The target was a translation initiation inhibitor from Pseudomonadota.

Target sequence: MTIQRIEPGARMSGAVVHGNIVYLSGQVGREGDDVQTQARTALAEVDRLLEKAGSHKSRILQATLWLADMADFPAMNPVWEAWIDPANPPARATGEARLAAPGLKFEVIVVAALND

Starting minibinder: GKNIDELSAEELKELFRRYGEKLYRRAKAYLEKNGGEEAKYALAFITTAYENIKRFQKREEPSPHFLRDFKSYFRRFLALAAKFGLLSLLEDQ

In silico complex, binder last:
């Protein structure tokens, strides 16, 4: 099976496909936005990269969510719940992590199956 | 009217253009005034649904997945509006 790299850059690819599985790089929002806006931005980028890979949010297997501050969990959840495919919720884990820049509040890491 | 599942992509886009933008603005204003955890949740939810629907409206050739997402967002958006008694806003052009 070949490895396909989507939007490869100097340090990482936006997404990597091997077999029937696509792995997205961590997606973040813009520093300075509130956590809900950052989550919406990151999830829209997930949609874009999944589509480019021949996948869809209904095909997500695993989603890891990082919050800079767990106090933001109640505010983030309705954004997530509005975004997901309610018939196909992914295996989600949410936890706290110091993110790559101090203004980042949300990061999502997605593994999905390709469309049939 | 028709069940949302029976609408074409173009019918859904027109329904959202005609009613959805006004419903969103008025629901947002109502929910912002009526603070409380349920209203905060609903506000975050409708804002997210609205933004996703807006992105979908820009697409000319929706895939079956895209059309299914559009219908799902609409159905859930309307259900939330009904829960807060906000569907009458569609009638108050």
């Amino acid at each position: 099976m070949t490895i396909q790299r989507i939007e490869p850059g100097a340090r990482m690819s936006g997404a990597v496909v091997h077999g029937n599985i696509v792995y997205l790089s961590g997606q973040v929002g813009r520093e300075g936005d509130d956590v809900q806006t950052q989550a919406r931005t990151a999830l829209a980028e997930v949609d874009r990269l999944l589509e480019k890979a021949g996948s869809h949010k209904s095909r997500i297997l695993q989603a890891t969510l990082w919050l800079a501050d767990m106090a933001d969990f109640p505010a983030m959840n309705p954004v997530w719940e509005a975004w997901i495919d309610p018939a196909n919720p992914p295996a989600r884990a949410t936890g706290e992590a110091r993110l790559a820049a101090p203004g980042l509040k949300f990061e999502v890491i997605v593994v999905a199956a390709l469309n049939d | 009217g028709k069940n949302i599942d029976e609408l074409s992509a173009e019918e859904l886009k027109e329904l959202f253009r005609r009613y959805g933008e006004k419903l969103y603005r008025r629901a947002k204003a109502y929910l912002e005034k009526n603070g409380g955890e349920e209203a905060k949740y609903a506000l975050a939810f409708i804002t997210t649904a609205y933004e996703n629907i807006k992105r979908f409206q820009k697409r000319e050739e929706p895939s079956p997945h895209f059309l299914r997402d559009f219908k799902s967002y609409f159905r859930r958006f309307l259900a939330l509006a009904a829960k807060f008694g906000l569907l009458s806003l569609l009638e108050d052009q």

All structures and effects described here came from computation, and none was measured by experiment.

I'd call the first mutant, D69→T with R76→Y, a heavy loser in predicted binding. In the binder's third helix, D69 had hydrogen-bonded to target H56, while R76 bonded to the backbone of target E81 and I84 and rested against P86. The mutant had no reliable pose, and the loss could not be assigned to either mutation. The starting design remained the current lead.

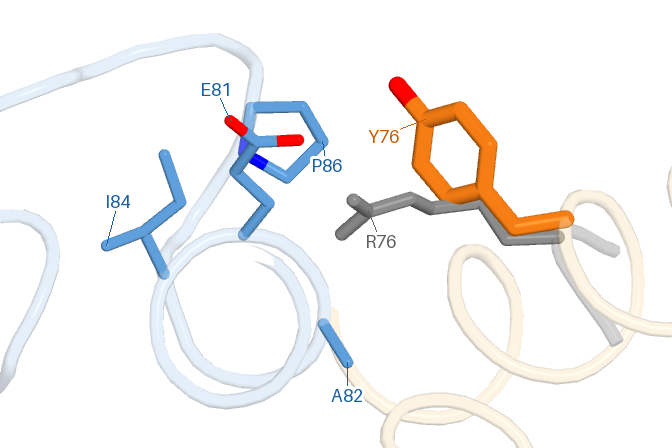
R76→Y overlaid on the earlier pose near target E81, A82, I84 and P86, with the old side chain gray, the new one orange and target residues blue. The close-ups each come from a single predicted structure, whose polar contacts are dashed; only those that persist from model to model count as bonds in the text.

Here E51→K, in the binder's second helix, sharply lowered predicted binding and left the placement uncertain. The glutamate had only grazed target R40. Putting a positive charge near that arginine may have caused repulsion, though so faint a contact explained little of the drop.

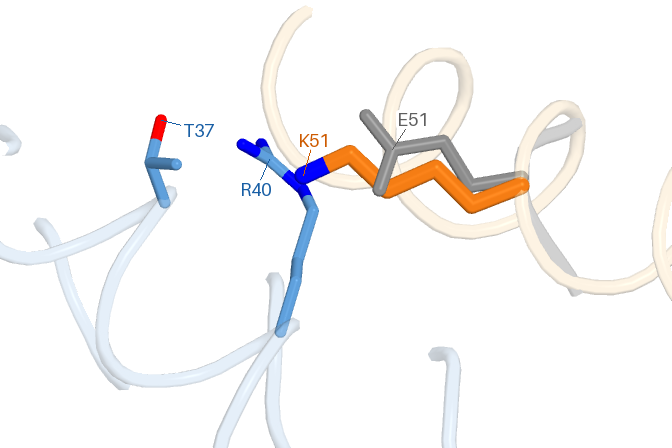
E51→K overlaid on the earlier pose near target T37 and R40.

The effect of binder R76→K on predicted binding was strongly positive, and this mutant became the current lead. Lysine kept the backbone hydrogen bond to target I84 and the contact with P86, traded the E81 backbone bond for one to A82, and also nestled against A82. Elsewhere, binder D69 gained packing with target H56, while binder Y73 lost its packing with target W83. Lysine's compact charged tip probably suited the backbone carbonyls at this helix end better than arginine's broad one.

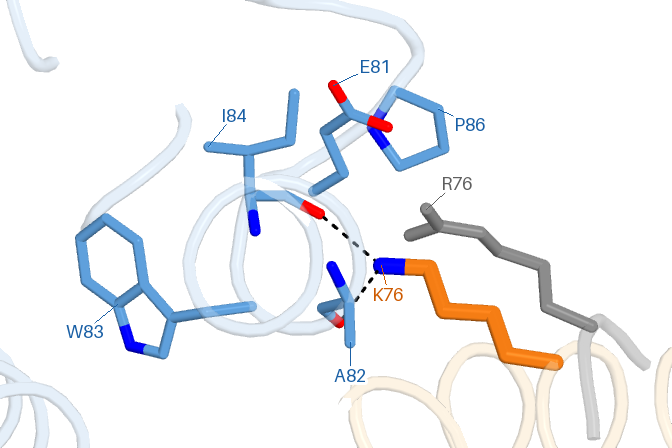
R76→K with target E81, A82, W83, I84 and P86.

The mutant combining F45→H, N52→T, R55→M and R68→M was predicted to bind much worse, with no dependable pose. Binder F45 had covered target E81 and A82, and binder R68 had hydrogen-bonded to target S58. The other two only brushed the target, N52 at D47 and W83, and R55 at R40 and A44. A more polar ring at 45 or the missing donor at 68 could have contributed, but neither was isolated.

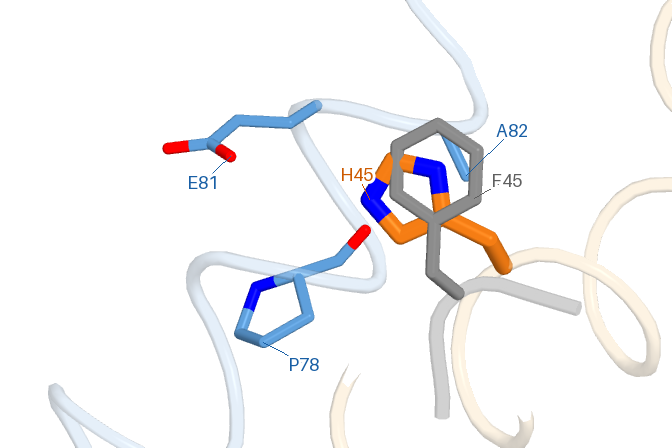
F45→H with target P78, E81 and A82.

I'd call F45→M with R68→Y a big loser for computed binding. The pair replaced the binder's ring against target E81 and A82 and its arginine bonded to target S58. No trustworthy complex emerged to show what the new side chains did.

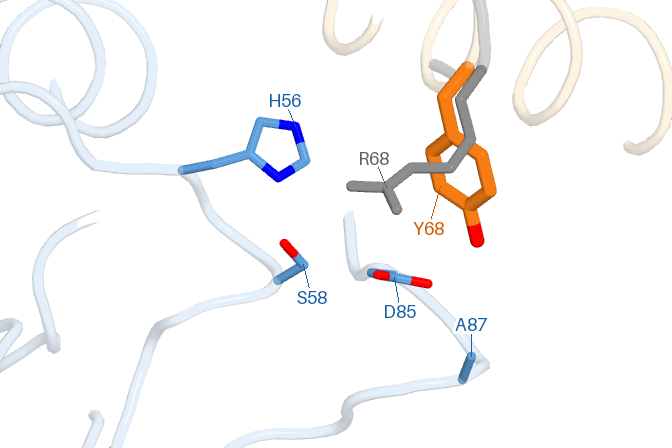
R68→Y overlaid on the earlier pose near target H56, S58, D85 and A87.

Here K22→E, F45→M, R68→Y and S72→N together raised predicted binding and became the current lead. Binder M45 reached target P78 as well as E81 and A82, plausibly through its flexibility. Binder Y68 gave up the S58 bond, lay against target H56 and D85, and hydrogen-bonded to D85. Binder K76 added a bond to the target's E81 backbone.

Since M45 and Y68 had just fared badly as a pair, the difference lay with K22→E, S72→N or both. The contacts did not explain it: binder position 22, in the first helix, never held a steady contact, and N72 only skimmed target D85 and P86, much as serine had skimmed P86.

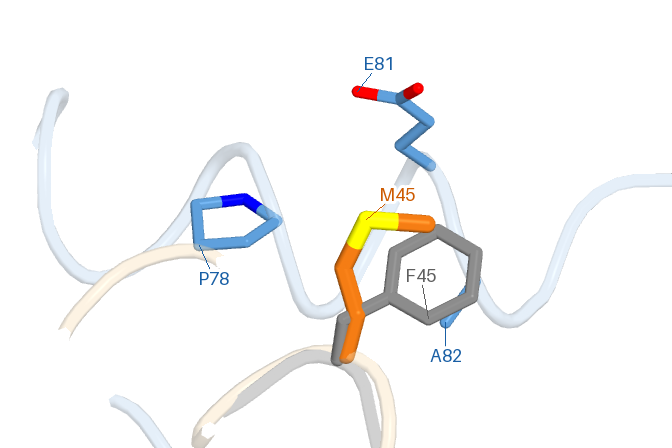
F45→M with target P78, E81 and A82.

The effect of Y41→V with Y73→V on modelled binding was strongly negative, and the pose became unreliable. Binder Y41 had lain across target P78 and E81 and hydrogen-bonded to E81, while binder Y73 bonded to target K57. Valine has neither tyrosine's reach nor its hydroxyl, so either mutation could have been responsible.

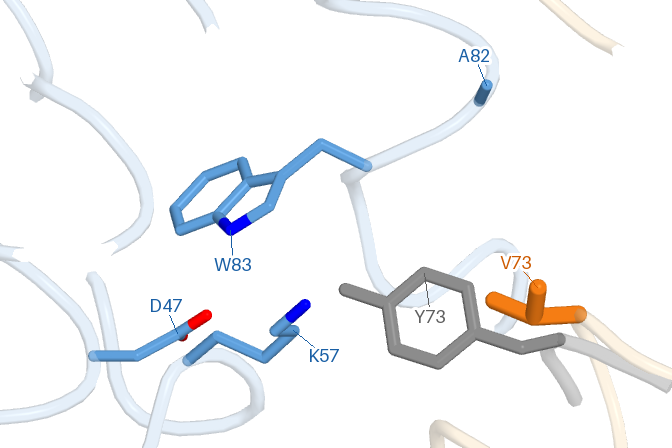
Y73→V overlaid on the earlier pose near target D47, K57, A82 and W83.

The E51→M, D69→S mutant was expected to bind far worse and could not be placed with confidence. Binder E51 had been at the fringe of target R40, and binder D69 had both hydrogen-bonded and packed with target H56. Two negative charges went at once, and serine may have been too short to hold the histidine.

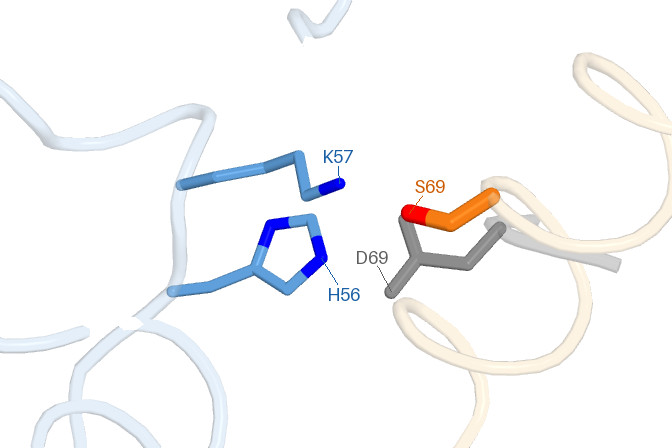
D69→S overlaid on the earlier pose near target H56 and K57.

I'd call R55→F a clear loser for predicted binding. In the current lead, this second-helix arginine of the binder formed a salt bridge with target D47, whereas phenylalanine made no lasting contact. The likely cost was a charge pair lost with no packing in return.

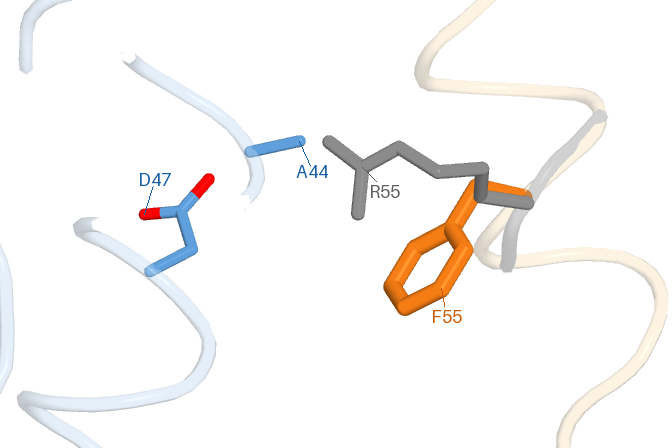
R55→F with target A44 and D47.

Here E51→R, S63→T, Y68→F and K76→G greatly lowered predicted binding, leaving no credible pose. Binder E51 had lightly touched target R40, and the binder's loop residue S63 had lightly touched the target's own E51. Phenylalanine lacked the hydroxyl for Y68's bond to target D85, and glycine removed the side chain that bonded to the backbone of target E81, A82 and I84. Their shares of the loss could not be separated.

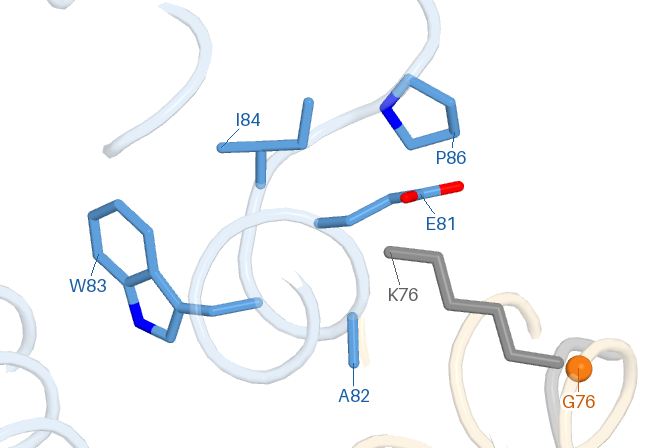
K76→G overlaid on the earlier pose near target E81, A82, W83, I84 and P86.

The effect of Y41→R, T48→I, E51→W and R59→M on computed binding was severely negative, with the placement in doubt. Besides replacing the binder's Y41 against target P78 and E81 and its glutamate near target R40, this mutant removed two more polar partners. Binder T48 had hydrogen-bonded to target R40 while fitting against R40, V79 and A82, and the binder's loop residue R59 had formed a salt bridge with target E51. Isoleucine and methionine could supply neither bond, though no one mutation could be blamed.

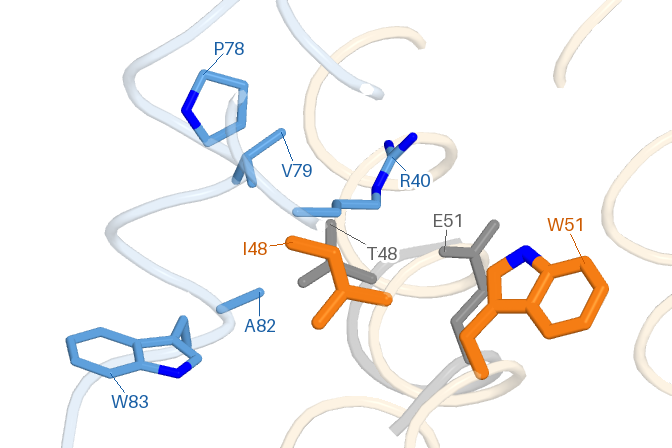
T48→I and E51→W overlaid on the earlier pose near target R40, P78, V79, A82 and W83.

The K76→F mutant was predicted to bind much worse and had no convincing pose. Binder K76 had bonded to the backbone of target E81, A82 and I84 while lying against A82 and P86. A phenyl ring cannot donate those bonds, so this lone mutation suggested that the site needed a polar tip more than hydrophobic bulk.

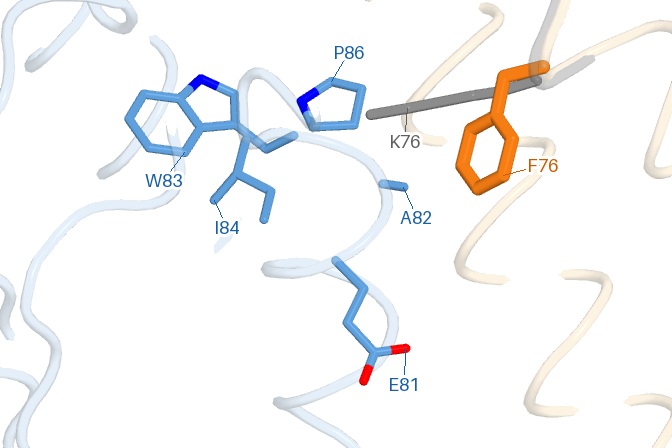
K76→F with target E81, A82, W83, I84 and P86.

I'd call A49→I with L80→V a winner for predicted binding, and it became the current lead. Binder A49, in the second helix, had made no steady contact, but isoleucine reached target A82, probably extending the nonpolar cover there. Binder position 80, in the third helix, made no regular contact with either side chain, and binder N72 gained a hydrogen bond to target D85. I49 offered the more direct explanation, although an indirect contribution from V80 remained possible.

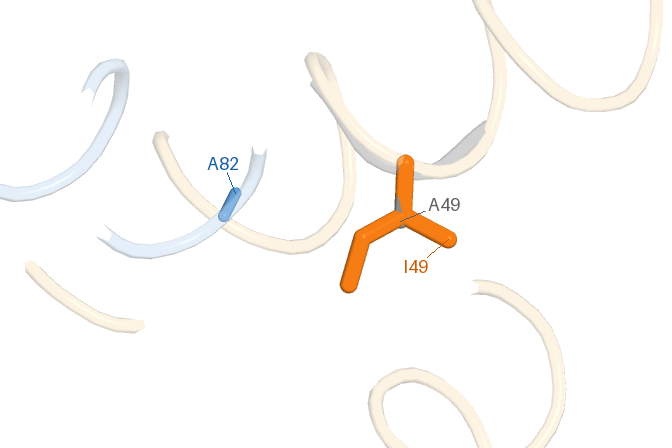
A49→I with target A82.

Here I49→A, H65→N, Y68→W and K76→R lowered modelled binding steeply and left the pose unresolved. The mutant shortened the binder's side chain at target A82, replaced its loop histidine against target H56, and removed its tyrosine hydroxyl at target D85. The return to arginine at 76 reversed an earlier gain, making it a plausible contributor among the four.

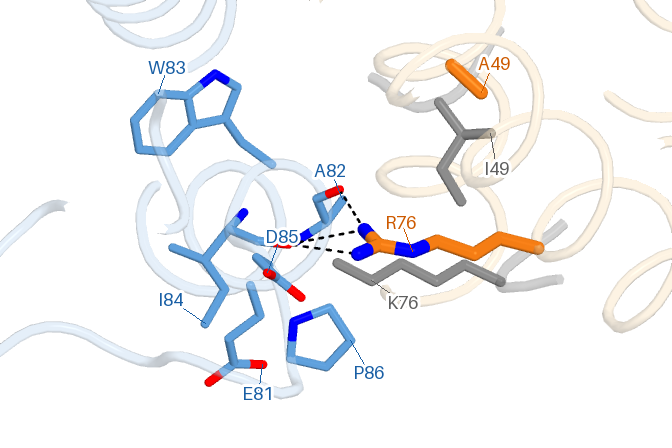
K76→R and I49→A with target E81, A82, W83, I84, D85 and P86.

The effect of N3→D on predicted binding was about neutral, so it was not carried forward. Neither residue made a persistent target contact from this loop at the binder's N-terminus, which presumably left the added charge with little to act on.

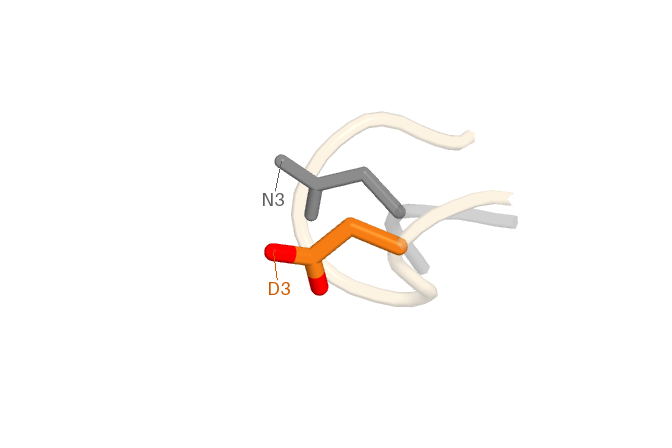
N3→D, with no target residue close enough to be drawn.

The mutant carrying Y41→Q, A44→L, E51→S and D69→V was expected to bind far worse, with no secure placement. Binder A44 had sat against target P78 and made a backbone hydrogen bond with R40, so leucine may have crowded a close approach. However, the binder also lost its ring at target P78 and E81, its acid near R40 and its hydrogen-bonding partner for H56, leaving the cause open.

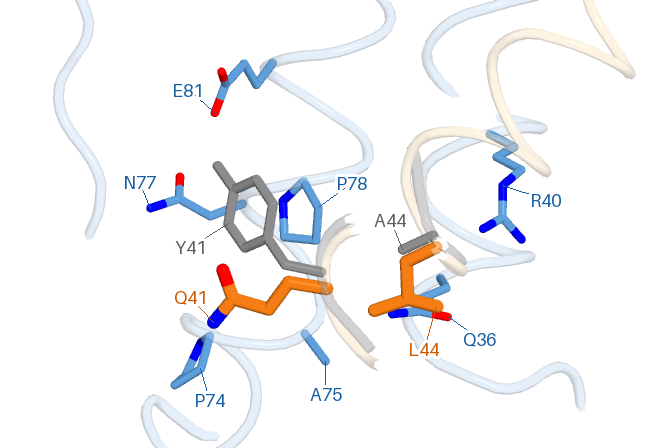
A44→L and Y41→Q overlaid on the earlier pose near target Q36, R40, P74, A75, N77, P78 and E81.

The best design overall carried K22→E, F45→M, A49→I, R68→Y, S72→N, R76→K and L80→V. It was predicted to bind far better than the starting design, and its interface was modelled with confidence.

Final sequence: GKNIDELSAEELKELFRRYGEELYRRAKAYLEKNGGEEAKYALAMITTIYENIKRFQKREEPSPHFLYDFKNYFRKFLAVAAKFGLLSLLEDQ

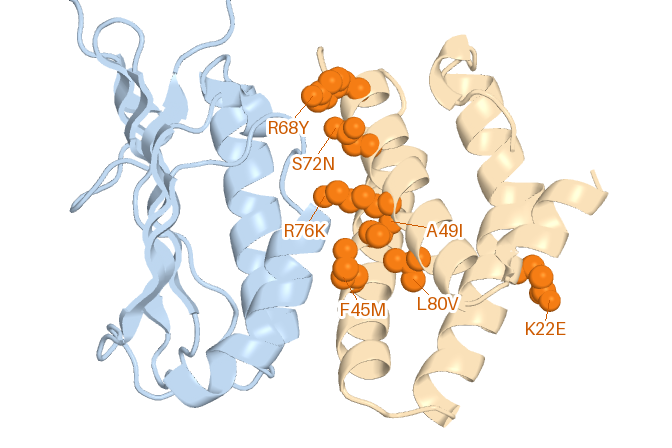
The whole final complex, with the target pale blue, the binder pale orange and side chains that differ from the start as orange spheres.

The predictions favored, most clearly, lysine at binder position 76, donating hydrogen bonds to the backbone of target E81, A82 and I84. Arginine was much poorer there, and phenylalanine was one to avoid. They also favored covering the target's P78–A82 stretch with the binder's second helix, using aromatic Y41 and nonpolar M45 and I49, while small A44 and polar T47 and T48 met target R40.

Polar partners completed the preferred interface: binder Y68 and N72 for target D85, binder H65 and D69 for target H56, binder Y73 for target K57, and binder R59 for target E51, which binder S63 also touched. Support for these came from contacts and combined mutants, and M45 and Y68 succeeded only alongside E22 and N72. Single mutations argued against lysine in place of binder E51 and phenylalanine in place of binder R55, although neither original residue was a firm contact in the final model. Every mutant that replaced binder Y41, E51 or D69 fared far worse, so the predictions favored keeping all three.